# Mutating a nanobody against an acylphosphatase

The target is an acylphosphatase from Candidatus Methanollivieraceae, possibly one domain of the full protein. The site combines a β-sheet face, a neighbouring loop and a helical stretch. Every structure and binding outcome here is computed, and none is measured.

Target sequence: MRLKAMISGRVHDIGYRVFLTNIALEFGTDRFNVFNTFMEGKESVVCLIDAEEEILNALKERINTQIPDGVIIEEIKYADYKNTVPPIERCMQVLKNRRFLACENVPQQNVSFCVHQIRDLIAFSRHEIKDFVAYANL

Starting nanobody: QVQLQESGGGLVQAGGSLRLSCKASGIISRFTFITWYRQAPGKERELVALIYSDGETNTVDSVKGRFTISRDNVQNTVYLEMNNLKPEDTAVYYCNAENVIRDEDYWGQGTQVTVSS

Folding the sequences together gives this model.
């Protein structure tokens, strides 16, 4: 099943796309895309996920209940998505290429950590995902 | 309703270059992302490169360093610059424009690229 989540608020360049990608990795989701956009002039993040219904429900629960420091969520909309969701490695490549911009709004003491999280995304195996997520949440 | 028209395909020798264009009949900056796909004979259609509304790009590993996606919001055109072309790049190349927020999805008719050795 394919889902889109449209998340509006203070969500750009504070590590939120990295946080969402790590949740997808934790659930073993290999079809995932995340990107910044604007909806009605508001900062927004869109997630596209192709996974089993149980995984989609668990992802929605995590998105609704786990809000990283510095993130402010004003609205979340869920809908069915009908198009192809690319392999997760593609959004990881985008985050890696823009690692300094993806971390632009994190507190200064956390910038180096945020940048290293992006660099390490593609190096982790599924067995190491739990440890990487714990590291990312610092 | 938006129409997409690809152009710039043709026959080229290995090692050569081509630039594909995808001209839109409407404003392309409203799309969430625009994607180039290709389909070789007897193979499934595959994603080649995409460009997000903020200008960020992504390319597949098989063409990384050889292909570059870009756009011109004034001309409402997306480009695929293809360098160091190889016979395995032979395919019909398709442009796709999507607005994920509005559930909009548009495809061009495709342009043939043939790379001879």
């Amino acid at each position: 099943m394919r889902l889109k989540a449209m998340i509006s608020g203070r969500v750009h360049d504070i590590g939120y796309r990295v946080f969402l990608t790590n949740i997808a990795l934790e659930f073993g989701t290999d079809r995932f895309n995340v990107f910044n956009t604007f909806m009605e002039g508001k900062e927004s993040v869109v997630c596209l996920i192709d996974a089993e219904e149980e995984i989609l429900n668990a992802l929605k629960e995590r998105i609704n209940t786990q809000i990283p420091d510095g993130v402010i969520i004003e609205e979340i909309k869920y809908a069915d998505y009908k198009n192809t969701v690319p392999p997760i490695e593609r959004c990881m490549q985008v985050l890696k290429n823009r690692r300094f911009l993806a971390c632009e709004n994190v507190p200064q003491q956390n910038v180096s950590f945020c940048v290293h999280q992006i660099r390490d995304l593609i190096a982790f195996s599924r067995h190491e995902i739990k440890d990487f997520v714990a590291y990312a949440n610092l | 309703q938006v129409q997409l028209q690809e152009s710039g395909g043709g026959l080229v020798q290995a090692g050569g270059s081509l630039r594909l264009s995808c001209k839109a009949s409407g404003i392309i900056s409203r799309f969430t992302f625009i994607t180039w796909y290709r389909q070789a004979p007897g193979k499934e259609r595959e994603l080649v490169a995409l460009i997000y509304s903020d200008g960020e790009t992504n390319t597949v590993d098989s063409v990384k360093g050889r292909f570059t996606i870009s756009r011109d919001n004034v001309q409402n055109t997306v480009y695929l610059e293809m360098n160091n072309l190889k016979p395995e790049d032979t395919a019909v190349y398709y442009c796709n424009a999507e607005n994920v927020i509005r559930d909009e999805d548009y495809w061009g008719q495709g342009t043939q690229v043939t790379v001879s050795s």

Numbering is sequential along each chain, with no antibody scheme. The nanobody's CDR1 lies over target F35 on the sheet, and CDR2 reaches from sheet residue N33 to helical R90, V94 and R98. CDR3 spans K4 and M39 on the sheet and Y81 and N83 in the loop. Each candidate is built from the running best, and all mutations are in the binder.

## Candidate 1: Y52L/I101L

With Y52L/I101L, binding drops, per the model. Y52 in CDR2 hydrogen-bonds to target N33 and leans on F35, while I101 in CDR3 sits against target M6 and M39. Leucine cannot supply the tyrosine's hydrogen bond, but the variant has no reliable pose, so either change could be responsible.

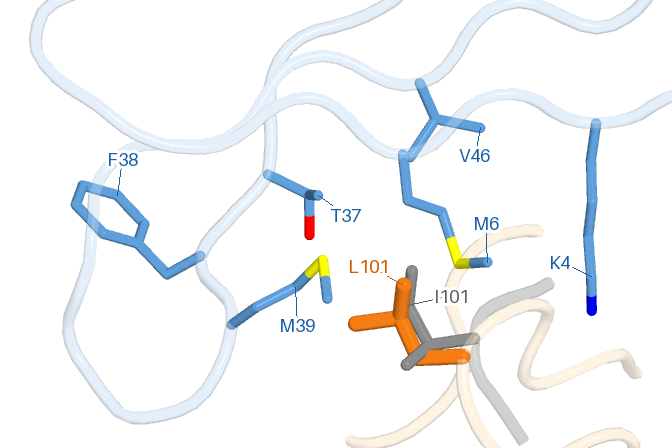
I101L near target M6 and M39, with the old side chain gray, the new one orange and target residues blue. In every panel, a dashed line is a polar contact in that particular model; only those that persist from model to model count as bonds in the text.

## Candidate 2: E98S/V100M

Binding of E98S/V100M is expected to fall far below the running best. In CDR3, E98 hydrogen-bonds to target Y81 and N83, and V100 touches Y81 while its backbone bonds to target K4. Serine may be too short and methionine too long, though no dependable pose confirms this.

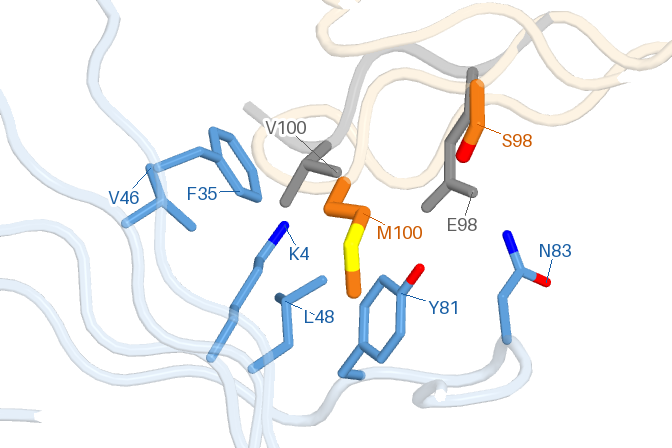
E98S/V100M laid onto the earlier pose, near target K4, Y81 and N83.

## Candidate 3: Y52L/E98Y

Y52L/E98Y gives a large predicted affinity loss. It removes both the hydroxyl that bonds to target N33 and the carboxylate that bonds to Y81 and N83. The new side chains cannot be placed with confidence, and their effects cannot be separated.

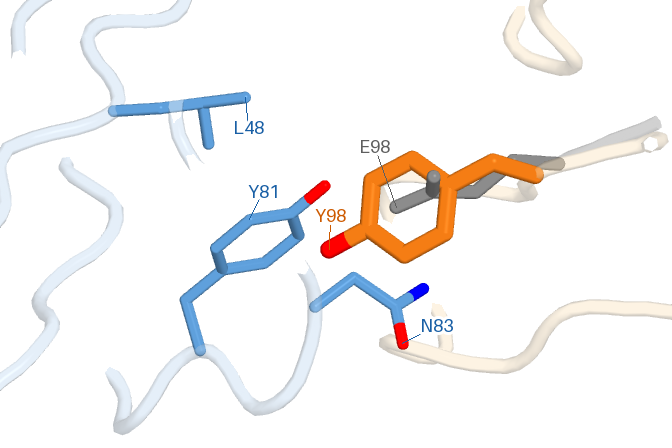
E98Y laid onto the earlier pose, near target L48, Y81 and N83.

## Candidate 4: Y52R/D103K

With Y52R/D103K, modelled binding drops sharply. D103 in CDR3 forms a salt bridge with target K4, so lysine presumably turns attraction into repulsion. Arginine also replaces the ring lying against target F35. The pose is too uncertain to say more.

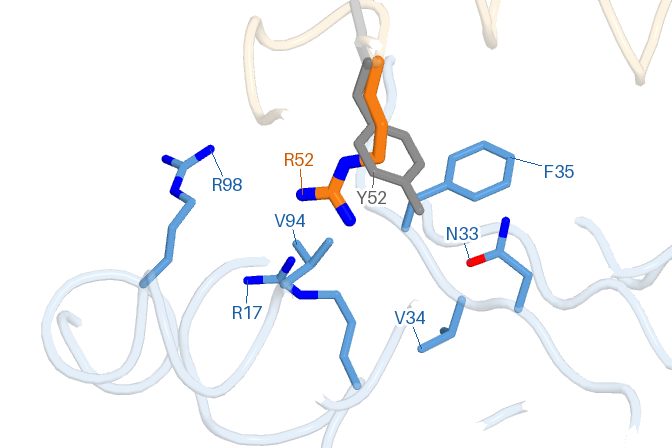
Y52R laid onto the earlier pose, near target N33, F35 and R98.

## Candidate 5: D54G/E56T

For D54G/E56T, binding is expected to decrease. Both CDR2 acids pair with target R98, and E56 also rests on V94. Neutralizing them plausibly costs that attraction, although no trustworthy pose emerges.

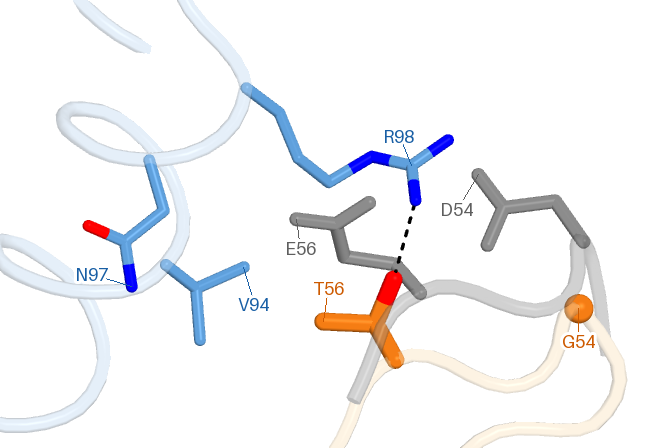
D54G/E56T near target V94 and R98.

## Candidate 6: I101V

I101V brings a predicted affinity gain. Isoleucine touches target M6 and M39, whereas valine, a carbon shorter, touches T37 and M39. The smaller hydrophobe may settle more easily onto the sheet. This becomes the running best.

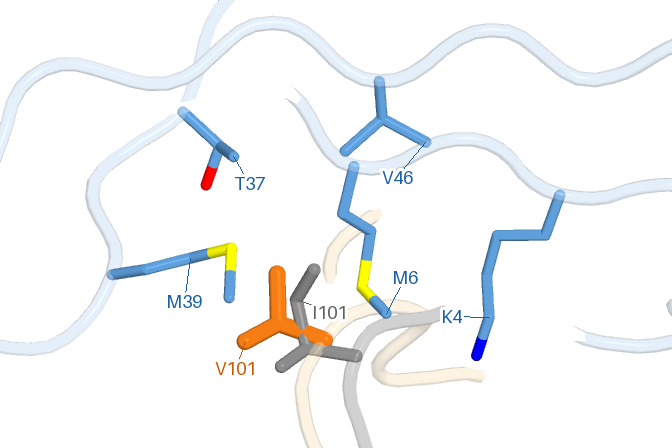
I101V near target M6, T37 and M39.

## Candidate 7: N96Q/V100G

With N96Q/V100G, binding falls steeply in the model. N96 in CDR3 only grazes target N83, but V100 now lies against target K4 and F35, keeping its backbone bond. Glycine removes that packing and may loosen the loop. Without a reliable pose or single mutants, this remains a guess.

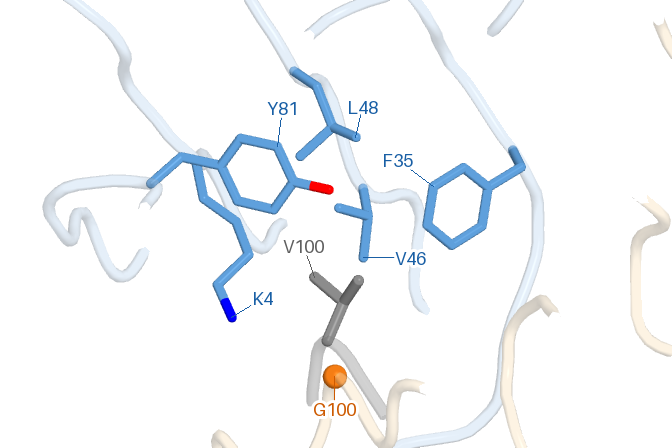
V100G near target K4, F35 and Y81.

## Candidate 8: F33L/N58T

F33L/N58T is expected to bind far better than the running best. In CDR1, leucine keeps the phenylalanine's contact with target F35 but loses L48. In CDR2, N58 simply rests on target R90, whereas T58 hydrogen-bonds to the R90 backbone and to R90 and Q93, and touches V94. Binder Y52 also gains packing against N33 and V94.

Threonine's hydroxyl and methyl seem well suited to this partly polar helix surface, but the gain belongs to the pair. Both mutations are carried forward.

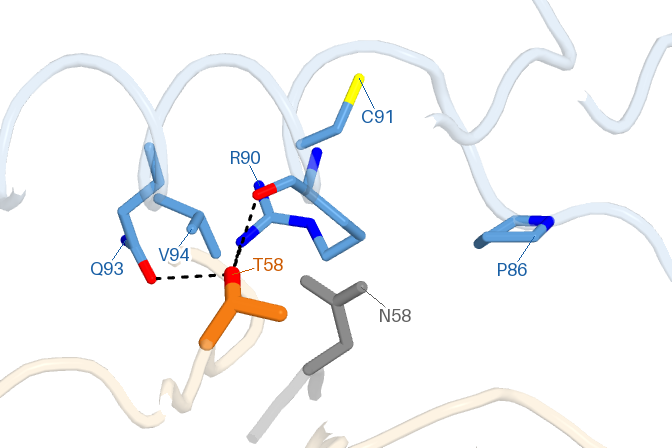
N58T near target R90, Q93 and V94.

## Candidate 9: D103G

D103G shows a predicted loss of affinity. The salt bridge to target K4 dwindles to a glancing contact, and binder V100 slips off Y81. Since this is a single mutation, it suggests that the charge pair is useful.

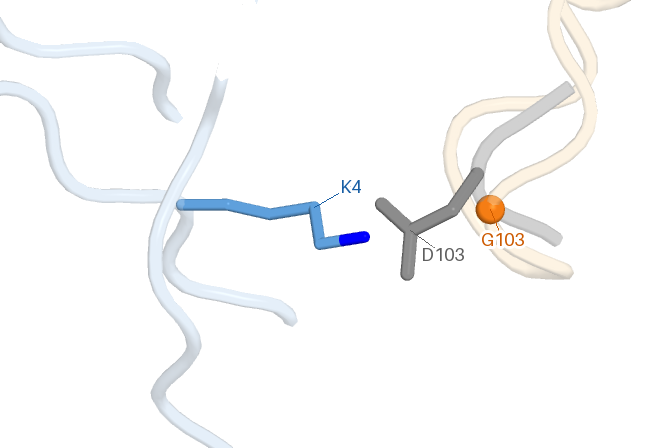
D103G beside target K4.

## Candidate 10: Y52N

With Y52N, computed binding drops heavily. Tyrosine bonds to target N33 and lies against N33, F35 and V94; asparagine keeps only F35. Binder T58 also loses its bonds to Q93 and the R90 backbone. The long aromatic side chain appears to bridge sheet and helix, supporting the rest of CDR2.

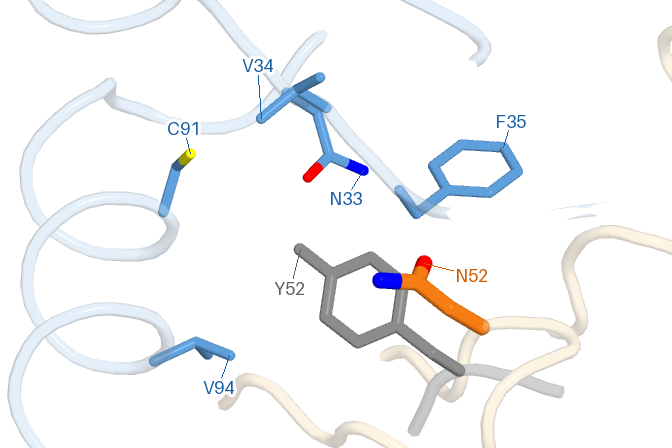
Y52N near target N33, F35 and V94.

## Candidate 11: E56V

For E56V, binding is expected to weaken. Valine still touches target V94 and R98 but cannot form glutamate's salt bridge to R98, and binder T58 loses its hydrogen bonds to R90. Packing alone seems a poor substitute for the charge.

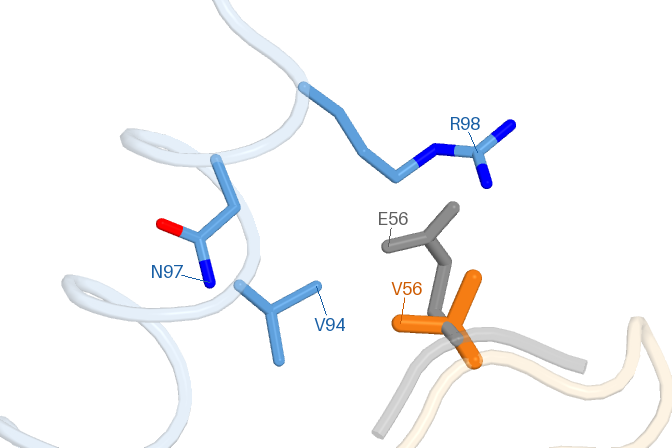
E56V near target V94 and R98.

## Candidate 12: S53L/V101I

S53L/V101I leaves predicted affinity about level. In CDR2, serine brushes target N36, while leucine reaches T37. The restored isoleucine adds target M6 and T37 to valine's current contact with M39. Valine was favored earlier, so opposing effects may cancel. The running best is unchanged.

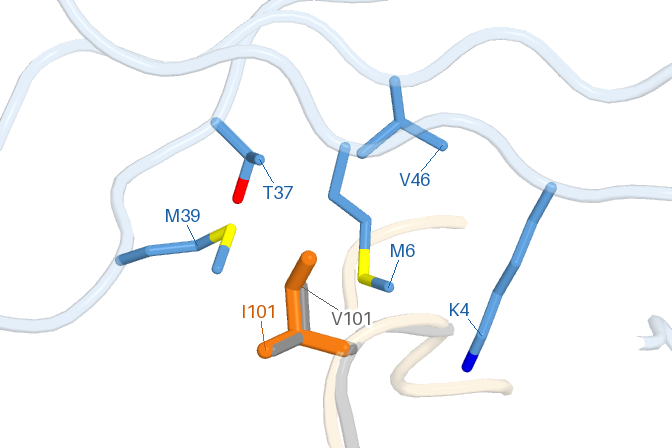
V101I near target M6, T37 and M39.

## Candidate 13: Y52S/D54F

With Y52S/D54F, binding drops markedly, per the model. D54 by now only skims target R98, and phenylalanine finds new contacts at N36, T37 and F38. Serine, however, hardly reaches F35 and loses N33 and V94, while binder T58 loses its hydrogen bonds. The resemblance to Y52N points toward the missing tyrosine, without clearing D54F.

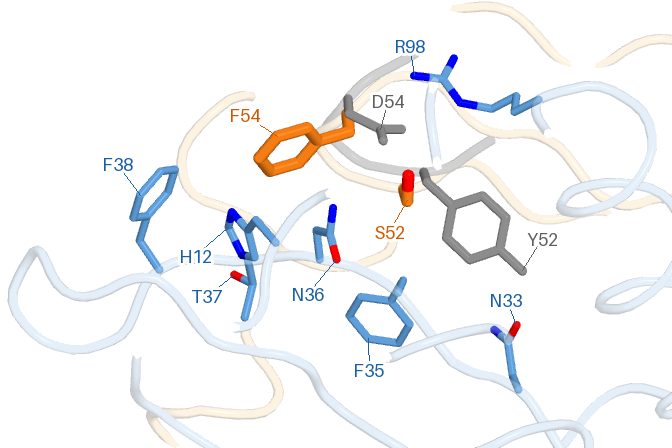
Y52S/D54F near target N33, F35, N36, T37 and F38.

## Candidate 14: D54Q/V100Q

D54Q/V100Q is expected to bind much more weakly. Q54 finds no lasting partner. V100 had been nestled against target F35, L48 and Y81, with its backbone bonded to K4, and glutamine retains only F35. The pose shifts, and binder Y52 and T58 lose helix contacts. A longer, polar side chain probably suits this hydrophobic patch poorly.

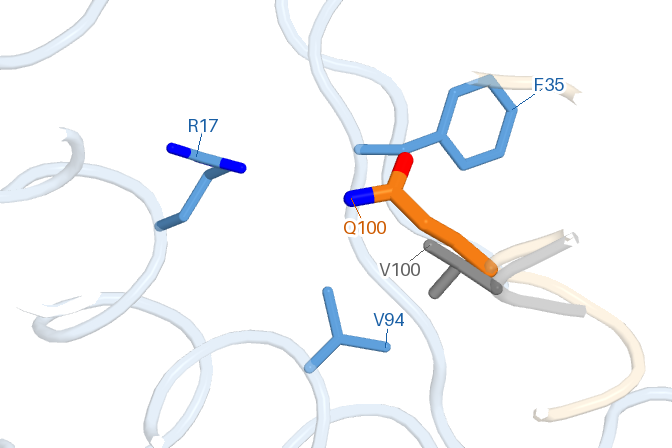
V100Q with the old binder laid onto the new pose, near target R17, F35 and V94.

## Candidate 15: T58D

T58D gives a large predicted affinity loss. Aspartate forms a salt bridge with target R90 and still touches V94, but threonine's hydrogen bonds to R90 and Q93 disappear. Binder L33 also leaves F35, and Y52 leaves V94. A carboxylate cannot donate a hydrogen bond as a hydroxyl can, which may matter more here than charge.

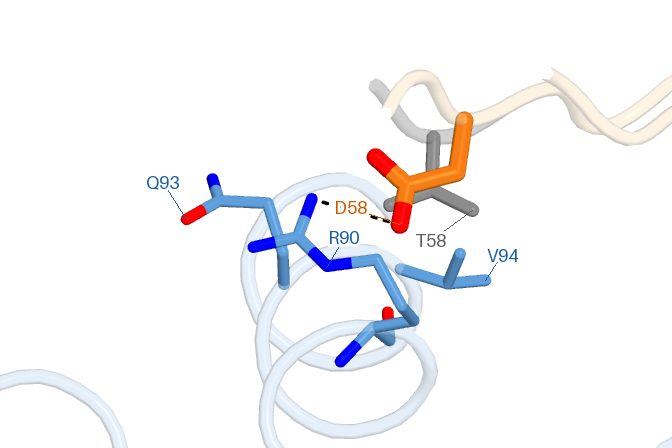
T58D near target R90, Q93 and V94.

## Candidate 16: T32P/L50F

With T32P/L50F, modelled binding falls sharply. Proline in CDR1 keeps threonine's contact with target F35 and adds T37. In CDR2, L50 scarcely meets target N33, whereas phenylalanine presses against N33, P86 and R90. Binder T58 loses its bonds to R90, so the ring may crowd that region, though proline could also strain CDR1.

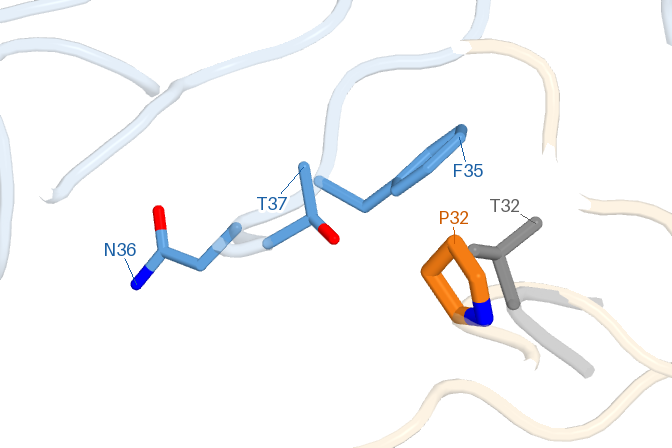
T32P near target F35, N36 and T37.

## Candidate 17: L33F/T58D

For L33F/T58D, binding is expected to decrease greatly. Phenylalanine regains target L48 alongside F35, but aspartate again trades threonine's hydrogen bonds for a salt bridge to R90. Binder K64 also comes near the like-charged R90. Restoring F33 does not rescue D58, and its own effect remains unresolved.

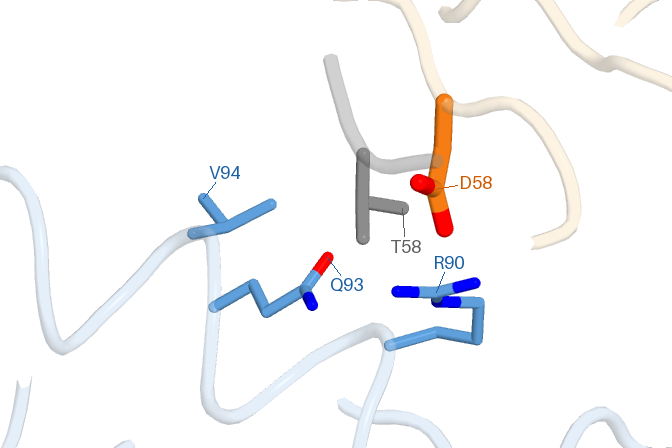
T58D near target R90, Q93 and V94.

## Candidate 18: T32H/D105E

T32H/D105E yields a predicted affinity gain. Histidine keeps the contact with target F35 and adds a hydrogen bond to T37. In CDR3, E105 rests against target N83 instead of hydrogen-bonding as D105 did. Binder T58 gains packing with Q93, while binder D61 loses a salt bridge to R90. A ring that can both pack and hydrogen-bond may explain the gain, but neither mutation is tested alone. Both are kept.

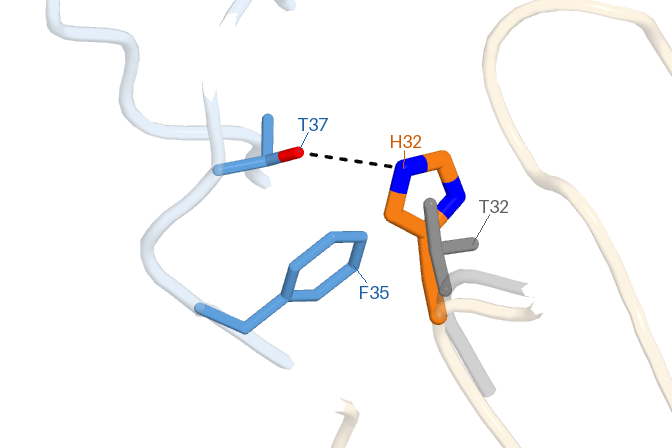
T32H near target F35 and T37.

## The best design

The best design carries T32H/F33L/N58T/I101V/D105E. It is predicted to bind far better than the starting nanobody, with a confidently modelled interface.

Final sequence: QVQLQESGGGLVQAGGSLRLSCKASGIISRFHLITWYRQAPGKERELVALIYSDGETTTVDSVKGRFTISRDNVQNTVYLEMNNLKPEDTAVYYCNAENVVRDEEYWGQGTQVTVSS

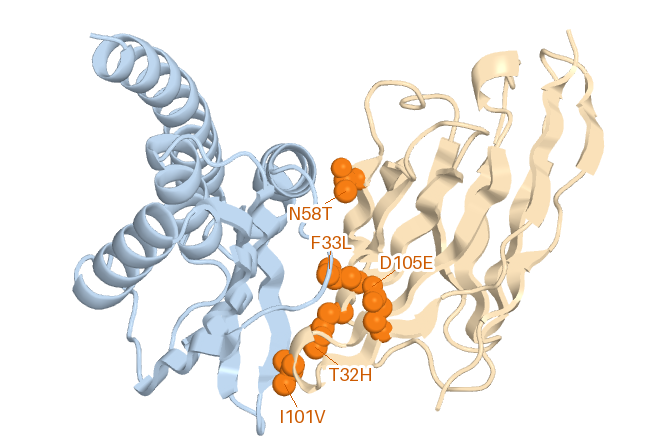
The whole final complex, with the target pale blue, the binder pale orange and side chains that differ from the start as orange spheres.

## What this target wants

On the helix, the predictions favor threonine at binder position 58, hydrogen-bonding to target R90 and Q93, and glutamate at 56, paired with R98. Tyrosine at 52 links target V94 to N33 and F35 on the sheet, and every candidate replacing it fares worse.

On the sheet, they favor compact hydrophobes: valine at binder 100 against target F35, L48 and Y81, and valine at 101 beside M39. Binder H32 and L33 also cover F35, though each was gained as half of a pair. Acids complete the interface, with binder D103 meeting target K4 and, on less direct evidence, binder E98 bonding to Y81 and N83.

The predictions argue against shrinking Y52, removing the charge at 56 or 103, and putting aspartate at 58. Replacing V100 also looks risky, though it was only tried in pairs. Extra contacts are no guarantee of a gain, especially when they come at the expense of T58's hydrogen bonds to the helix.